Biochemist: The target is a BON domain-containing protein from a Chloroflexota bacterium.

Target sequence: MTMTNETVYVPTDEDILESLHTLVRSHDQVRLSRSYFTYTVVSGVVKLVGNVKTPIVRRAFKDGVLQLAGVSAVDDTELYDDETILWAVGKVLPFGIRARLNHGAVALSGALPAGASAEEIVANVGEIPGVRLVTFN

Starting minibinder: GVVRVDLTIKVKGKSNEEIIKEARKKLKKKKDYDAENLEVKEVEYDKKKKKFTLLAEDEDDNEFYLYIIKLKDD

Computed backbone of the complex, before any changes:
């Protein structure tokens, strides 16, 4: 009697998601940003969305996810880091305005130079990828 | 107590990416501080001087004021 078996072990998306939870809990610097990102799994593709602190942590998170059993690809096109954002924000600010950043929330401070528009500055900063909120003074 | 360190780093680069990469490379060479693990918290940019002023902190909350000056290209 010959039995054809189509059963092949493939981690399910739920299995991958459990492994993701474990990865995040085990990596201190990724875990510190836990409330600022989300992840989803569809047919072995993991999508990472949100903010971490540094490019090193962002790369480590992606690389760790790629090593999980069942993961075929990682979409990190909407995963951002504060350091990269902060340099971009600085370039669009007039001198005299400083920016602080916490997981995509930008806090601007300082004195507006003559002719500068706070509304225009906030709009320009808000268009930078990864910026979630802009506040002034 | 908390220590404040002021560092001036002069770099060449045509883009922000190049400037950041070169600044991080030079910062990594400085062995007197744990510069590799600095977290940048604040930025100010002076377009006339082509100078970033960055506030960074290490794991012990020591403050690093990094003055990144773009040198003329050539």
């Amino acid at each position: 009697m010959t039995m054809t078996n189509e059963t092949v072990y493939v981690p399910t998306d739920e299995d991958i998601l459990e492994s993701l939870h474990t990865l995040v809990r085990s990596h201190d610097q990724v875990r510190l940003s836990r409330s600022y990102f989300t992840y989803t799994v569809v047919s072995g593709v993991v999508k990472l969305v949100g903010n971490v602190k540094t490019p090193i942590v962002r790369r480590a998170f992606k690389d760790g996810v790629l090593q999980l059993a069942g993961v075929s690809a990682v979409d990190d096109t909407e995963l951002y880091d504060d350091e990269t954002i902060l340099w971009a924000v600085g370039k669009v600010l007039p001198f005299g305005i400083r920016a602080r950043l916490n997981h995509g929330a930008v806090a601007l401070s300082g004195a507006l130079p003559a002719g500068a528009s706070a509304e225009e500055i906030v709009a320009n900063v808000g268009e930078i990828p990864g910026v979630r909120l802009v506040t002034f003074n | 107590g908390v220590v404040r360190v002021d560092l001036t780093i002069k770099v060449k680069g045509k883009s922000n990416e190049e400037i950041i990469k070169e600044a991080r490379k030079k910062l990594k060479k400085k062995k007197d501080y744990d510069a590799e693990n600095l977290e940048v918290k604040e930025v100010e940019y002076d377009k006339k001087k082509k100078k970033f002023t960055l506030l960074a902190e290490d794991e012990d909350d020591n403050e690093f004021y990094l003055y990144i000056i773009k040198l003329k290209d050539d």

Structural biologist: All structures and binding effects here are predictions from assessing computer-modelled interfaces, not measurements.

Biochemist: Would ordering Ile20Lys with Phe52His give me a better binder than the starting design?

Structural biologist: No, a far worse one is predicted. The binder's Ile20, in helix 1, and Phe52, in strand 3, both lie against the target's Trp87, and Phe52 also meets its Lys91. The variant finds no reliable binding position. More polar neighbours may suit that tryptophan poorly, but this trial cannot separate the replacements.

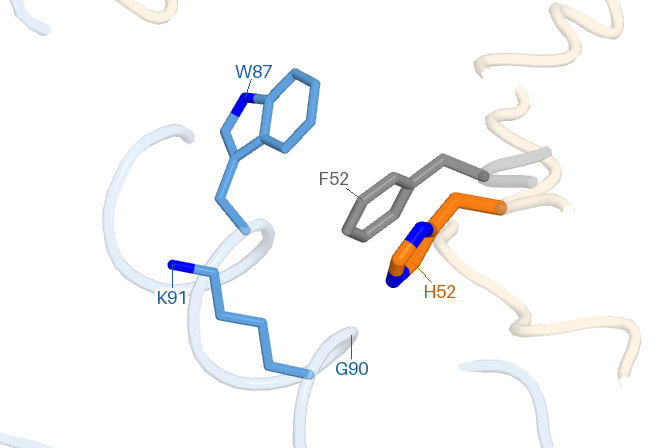
Phe52His near the target's Trp87, Gly90 and Lys91, with the old side chain gray, the new one orange and target residues blue. In every panel, a dashed line is a polar contact in that particular model; the text follows the consensus of the predictions, so the two can differ.

Biochemist: Does Glu44Met, in strand 2, weaken or strengthen the predicted grip?

Structural biologist: It weakens it. Glutamate rests against the target's Phe95 and Arg98 and hydrogen-bonds to the backbone of Gly96. Methionine touches all three but loses the hydrogen bond, which packing apparently cannot replace.

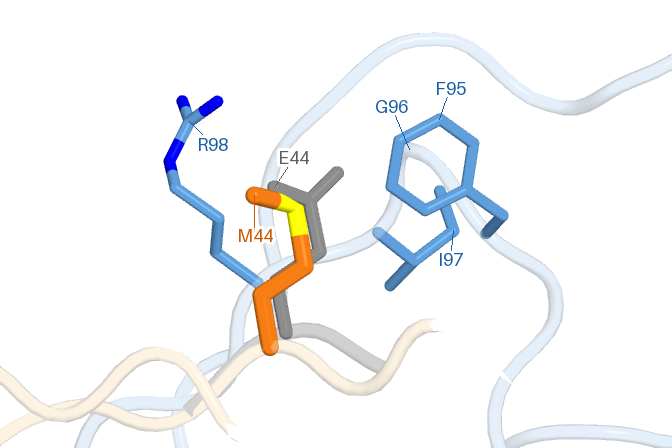
Glu44Met with the target's Phe95, Gly96 and Arg98.

Biochemist: Give a verdict on Lys41Pro with Glu42Arg, both in strand 2: tighter, looser or the same?

Structural biologist: Far looser, as modelled. Lys41 only grazes the target, while Glu42 lies against its Arg98 and forms a salt bridge with its Arg100. The variant has no convincing placement. A new arginine could repel those two, and proline could distort the strand, so either may be responsible.

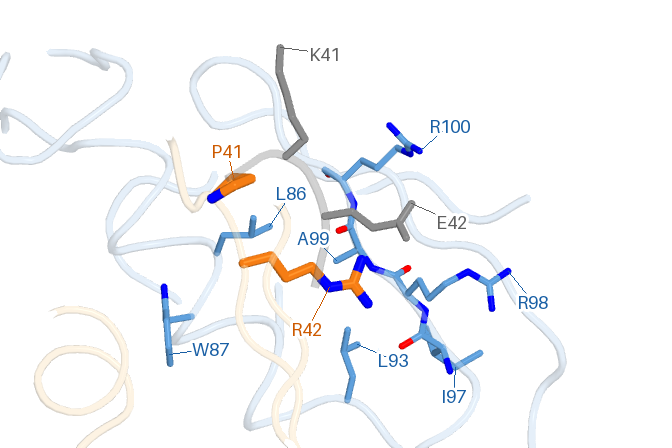
Lys41Pro and Glu42Arg, laid onto the earlier pose, near the target's Arg98, Ala99 and Arg100.

Biochemist: Would Ile20Lys alone give me a better binder?

Structural biologist: No, the prediction is far worse. Isoleucine's contact with the target's Trp87 gives way to no dependable complex, so lysine is damaging even without Phe52His. Its long, positively charged side chain presumably fits this spot badly.

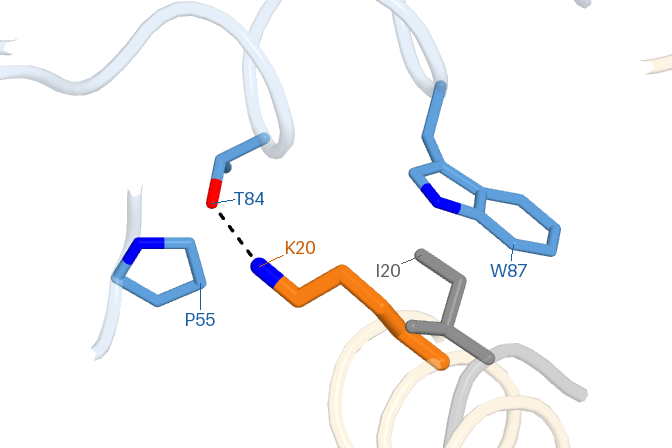
Ile20Lys with the target's Pro55, Thr84 and Trp87.

Biochemist: Does Glu44Ile with Leu54Ala weaken or strengthen the grip?

Structural biologist: It greatly weakens the predicted grip. Isoleucine cannot supply Glu44's side-chain hydrogen bond to the target's Gly96, and alanine shortens a strand 3 residue that touches the target's Trp87. The model cannot place this variant with confidence, and both losses could contribute.

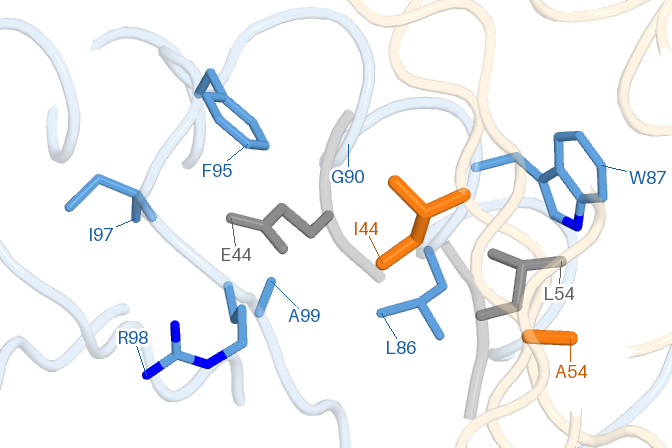
Glu44Ile and Leu54Ala, laid onto the earlier pose, near the target's Trp87, Phe95 and Arg98.

Biochemist: What is the verdict on Arg24Phe, in helix 1?

Structural biologist: Much looser predicted binding. Arg24 forms a salt bridge with the target's Glu83, and with phenylalanine no credible pose emerges. An uncharged ring is probably a poor partner for that carboxylate.

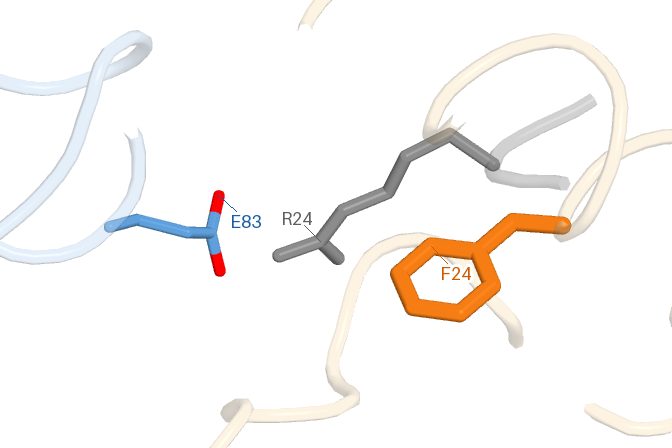
Arg24Phe with the target's Glu83.

Biochemist: Would ordering Glu42Pro improve on what I have?

Structural biologist: No, it is computed to bind far worse, with no settled position on the target. Proline removes the salt bridge to the target's Arg100. It also lacks a backbone NH and may bend the strand just before the binder's Val43, which pairs backbone to backbone with the target's Ala99.

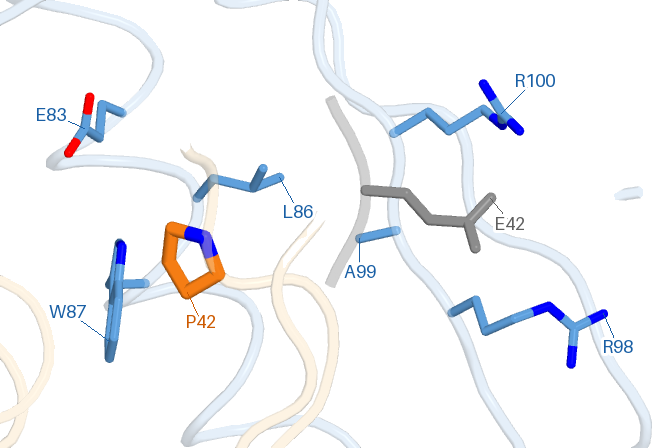
Glu42Pro, laid onto the earlier pose, near the target's Arg98, Ala99 and Arg100.

Biochemist: Does Ile20Gln weaken or strengthen the grip?

Structural biologist: It strengthens it greatly in the prediction, and this becomes the incumbent. Isoleucine touches only the target's Trp87. Glutamine keeps that contact and also packs against and hydrogen-bonds to Glu83 and Thr84. Its neutral amide can both donate and accept hydrogen bonds, whereas lysine only donates, which may explain their different fates. Elsewhere, the binder's Ala23 gains contact with the target's Trp87 and Glu36 with its Ile56, while the binder's Ile68 leaves Trp87.

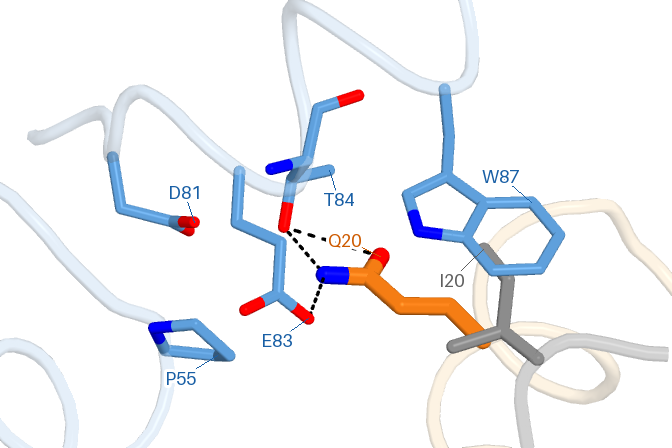
Ile20Gln with the target's Glu83, Thr84 and Trp87.

Biochemist: Your verdict on Val40Ala, in strand 2?

Structural biologist: Tighter, by prediction, so it joins Gln20 in the incumbent. Valine presses on the target's Glu83 and Leu86, which alanine only brushes. However, the binder's Lys41 gains a backbone hydrogen bond with the target's Leu101, so the smaller side chain may let the strands pair further. The binder's Ile68 also regains the target's Trp87, though Ala23 loses it, and Asn16 loses a hydrogen bond to the target's Lys91.

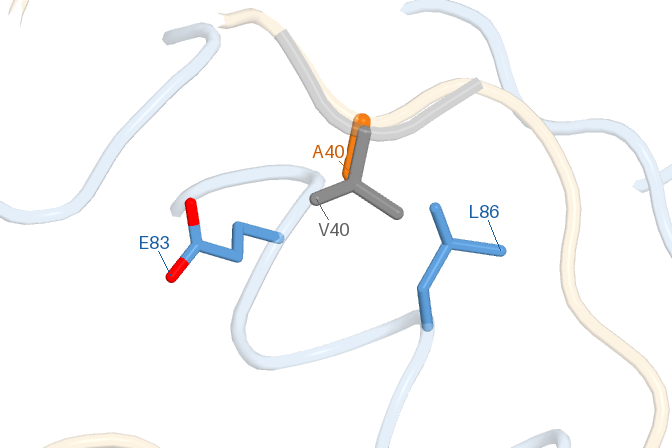
Val40Ala with the target's Glu83 and Leu86.

Biochemist: Would Phe52Leu give me a better binder than the incumbent?

Structural biologist: No, a worse one is expected. Phenylalanine spans the target's Trp87, Gly90 and Lys91, while leucine reaches only the first two. Among other shifts, the binder's Glu44 loses its hydrogen bond to the target's Gly96. The broad ring seems to fill this site better.

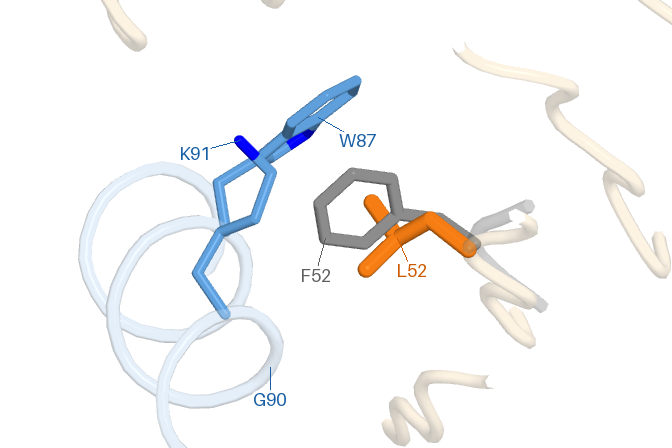
Phe52Leu with the target's Trp87, Gly90 and Lys91.

Biochemist: Does Lys41Glu with Glu42Tyr weaken or strengthen the grip?

Structural biologist: It sharply weakens the modelled grip. The salt bridge to the target's Arg100 moves from binder position 42 to 41, and Tyr42 touches only the target's Arg98. Position 41 also loses its backbone hydrogen bond with the target's Leu101. Relocating the charge apparently does not compensate, though the two effects are not separated here.

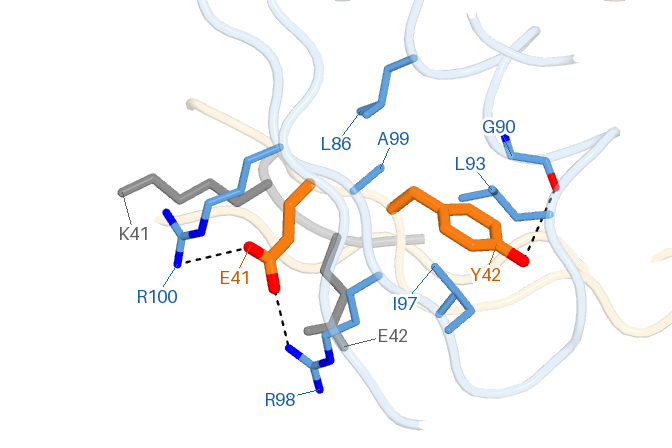
Lys41Glu and Glu42Tyr near the target's Arg98 and Arg100, with the old binder laid onto the new pose.

Biochemist: Tighter, looser or the same with Tyr45Asn, in strand 2?

Structural biologist: Far looser, the prediction says. Tyrosine lies over the target's Gly90 and Lys91, and the asparagine variant cannot be placed reliably. Glycine leaves an open patch of helix that a flat ring can cover, and a short amide probably cannot.

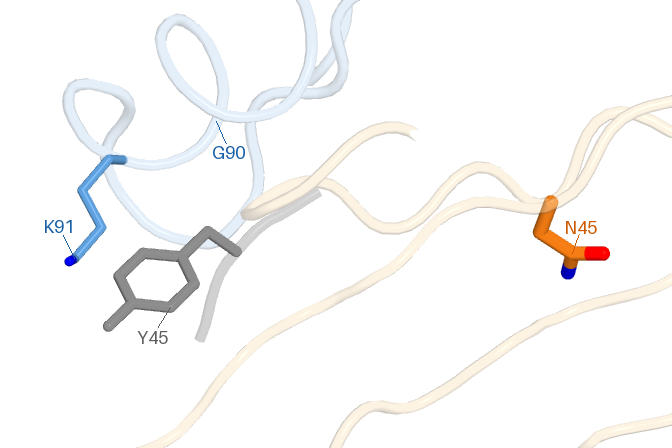
Tyr45Asn, laid onto the earlier pose, near the target's Gly90 and Lys91.

Biochemist: Would Glu42Pro give me a better binder now that Gln20 and Ala40 are present?

Structural biologist: No, again a far worse one is predicted, without a trustworthy pose. Those gains apparently cannot offset losing the salt bridge to the target's Arg100 and putting proline into a pairing strand.

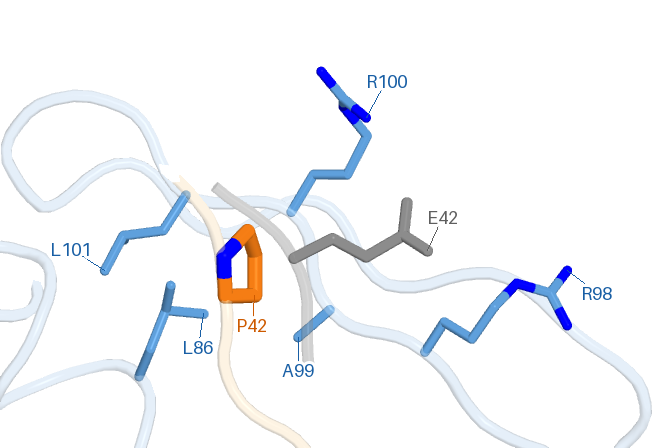
Glu42Pro, laid onto the earlier pose, near the target's Arg98, Arg100 and Leu101.

Biochemist: Does Glu44Ala with Asp46Gln, both in strand 2, weaken or strengthen the grip?

Structural biologist: It is expected to weaken it greatly. Ala44 keeps the target's Arg98 but loses Phe95 and the hydrogen bond to Gly96. Gln46 touches the target's Phe95 as aspartate does. That points toward position 44, in line with Glu44Met, but the lost charge at 46 and shifts around the target's Trp87 may also matter.

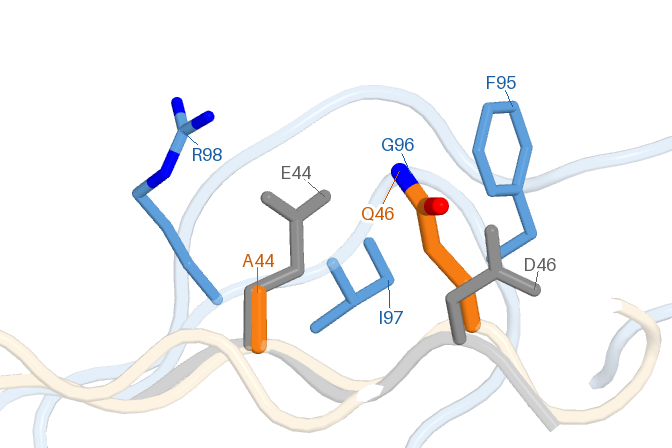
Glu44Ala and Asp46Gln with the target's Phe95, Gly96 and Arg98.

Biochemist: Give a verdict on Asn16Gly, in helix 1.

Structural biologist: Much looser computed binding. In the incumbent, Asn16 sits against the target's Trp87 and hydrogen-bonds to its backbone. Glycine makes no lasting contact and may also destabilize the helix. A few new contacts elsewhere do not appear to make up for that.

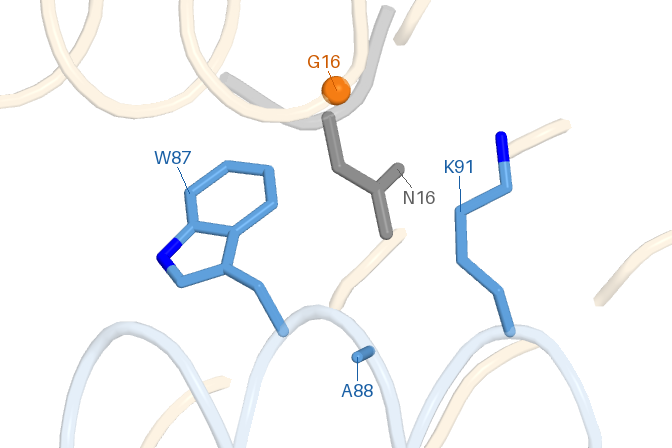
Asn16Gly with the target's Trp87, Ala88 and Lys91.

Biochemist: Would ordering Ile19Leu with Leu54Phe get me a better binder?

Structural biologist: Yes, a better one is predicted, and both pass into the incumbent. Leu19, in helix 1, touches the target's Trp87 as isoleucine does. Phe54 keeps leucine's contact with Trp87 and adds the target's Leu86. Fuller coverage of this hydrophobic patch is a plausible reason, but neither replacement is tried alone.

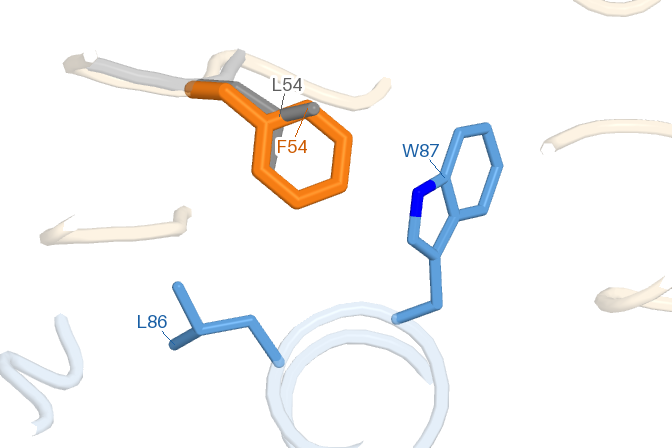
Leu54Phe with the target's Leu86 and Trp87.

Biochemist: Does Glu36Ile, in a binder loop, weaken or strengthen the grip?

Structural biologist: It weakens it greatly in the model. Glutamate leans on the target's Ile56, whereas isoleucine, though hydrophobic, holds no steady contact. One lost contact hardly explains so large a drop.

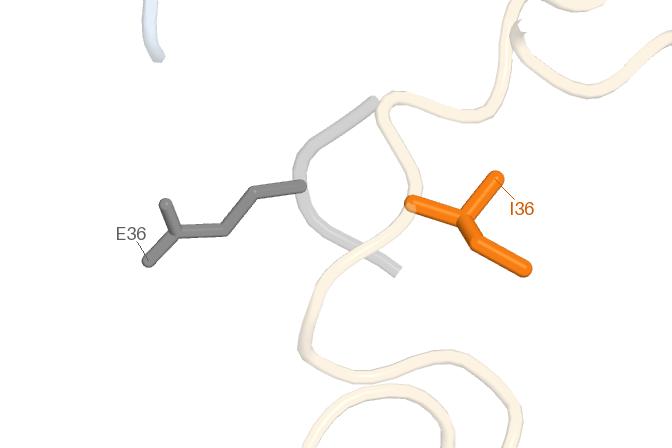
Glu36Ile, with the old binder laid onto the new pose and no target residue close enough to draw.

Biochemist: And the verdict on Glu42Tyr alone?

Structural biologist: Far looser, as predicted by the model. Glu42 now lies against the target's Arg98, Ala99 and Arg100, still bridging to Arg100, and the tyrosine variant has no secure placement. A ring can stack on arginine, but that seems no substitute for a negative charge.

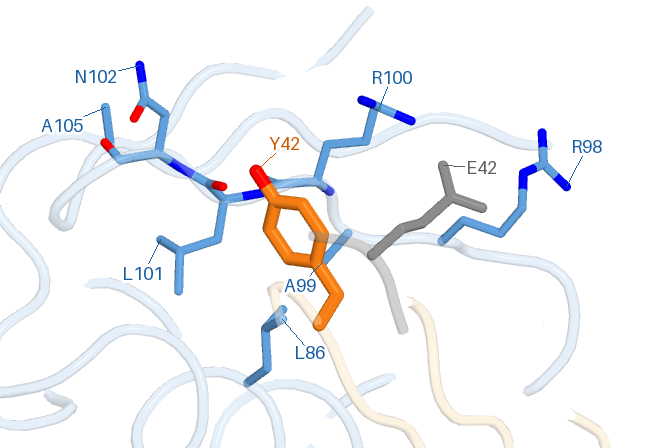
Glu42Tyr, laid onto the earlier pose, near the target's Arg98, Ala99 and Arg100.

Biochemist: Would Glu42Leu give me a better binder?

Structural biologist: No, it is expected to be far worse, again with no reliable pose. Leucine is near glutamate in size and sits comfortably in strands, so the missing salt bridge to the target's Arg100 is the likeliest cause. Every replacement tried at this position removes that charge.

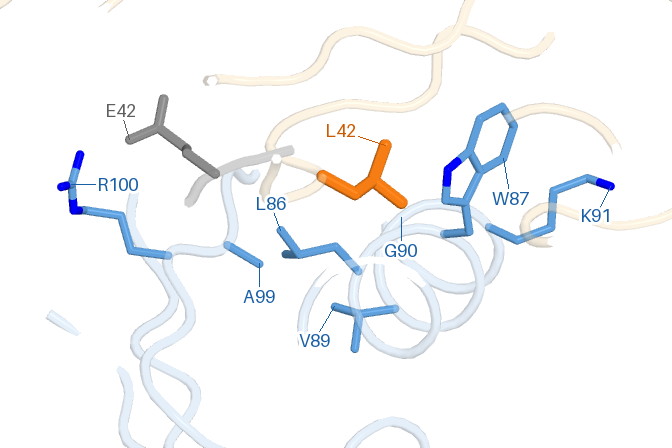
Glu42Leu, laid onto the earlier pose, near the target's Leu86, Ala99 and Arg100.

Biochemist: Which design comes out best overall?

Structural biologist: The incumbent carrying Ile19Leu, Ile20Gln, Val40Ala and Leu54Phe. Its interface is confidently modelled, and it is predicted to bind far better than the starting design.

Final sequence: GVVRVDLTIKVKGKSNEELQKEARKKLKKKKDYDAENLEAKEVEYDKKKKKFTFLAEDEDDNEFYLYIIKLKDD

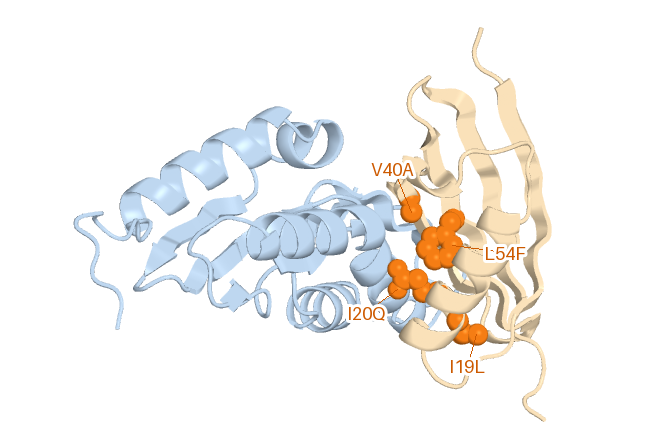
The whole final complex, with the target pale blue, the binder pale orange and side chains that differ from the start as orange spheres.

Biochemist: What does this target want from a binder?

Structural biologist: The predictions favor a well-covered target helix around Trp87. The binder surrounds that tryptophan with Asn16, Leu19, Gln20, Phe52, Phe54 and Ile68, and lays Tyr45 over the target's Gly90 and Lys91. Aromatic rings suit binder positions 45 and 52, and probably 54. Polar partners suit the rim: Asn16 for the backbone of the target's Trp87, Gln20 for its Glu83 and Thr84, and Arg24 for its Glu83.

They also favor a binder strand that pairs through Lys41 and Val43 with the target's Leu101 and Ala99, apparently helped by a small residue at 40. That strand does best with glutamate at 42, facing the target's Arg100, and at 44, reaching its Gly96 backbone. Loop residue Glu36 is worth keeping, though the reason is unclear.

On these predictions, avoid proline in the pairing strand, lysine at 20, glycine at 16, smaller side chains at 45 and 52, and hydrophobic replacements for the charged residues at 24, 36, 42 and 44.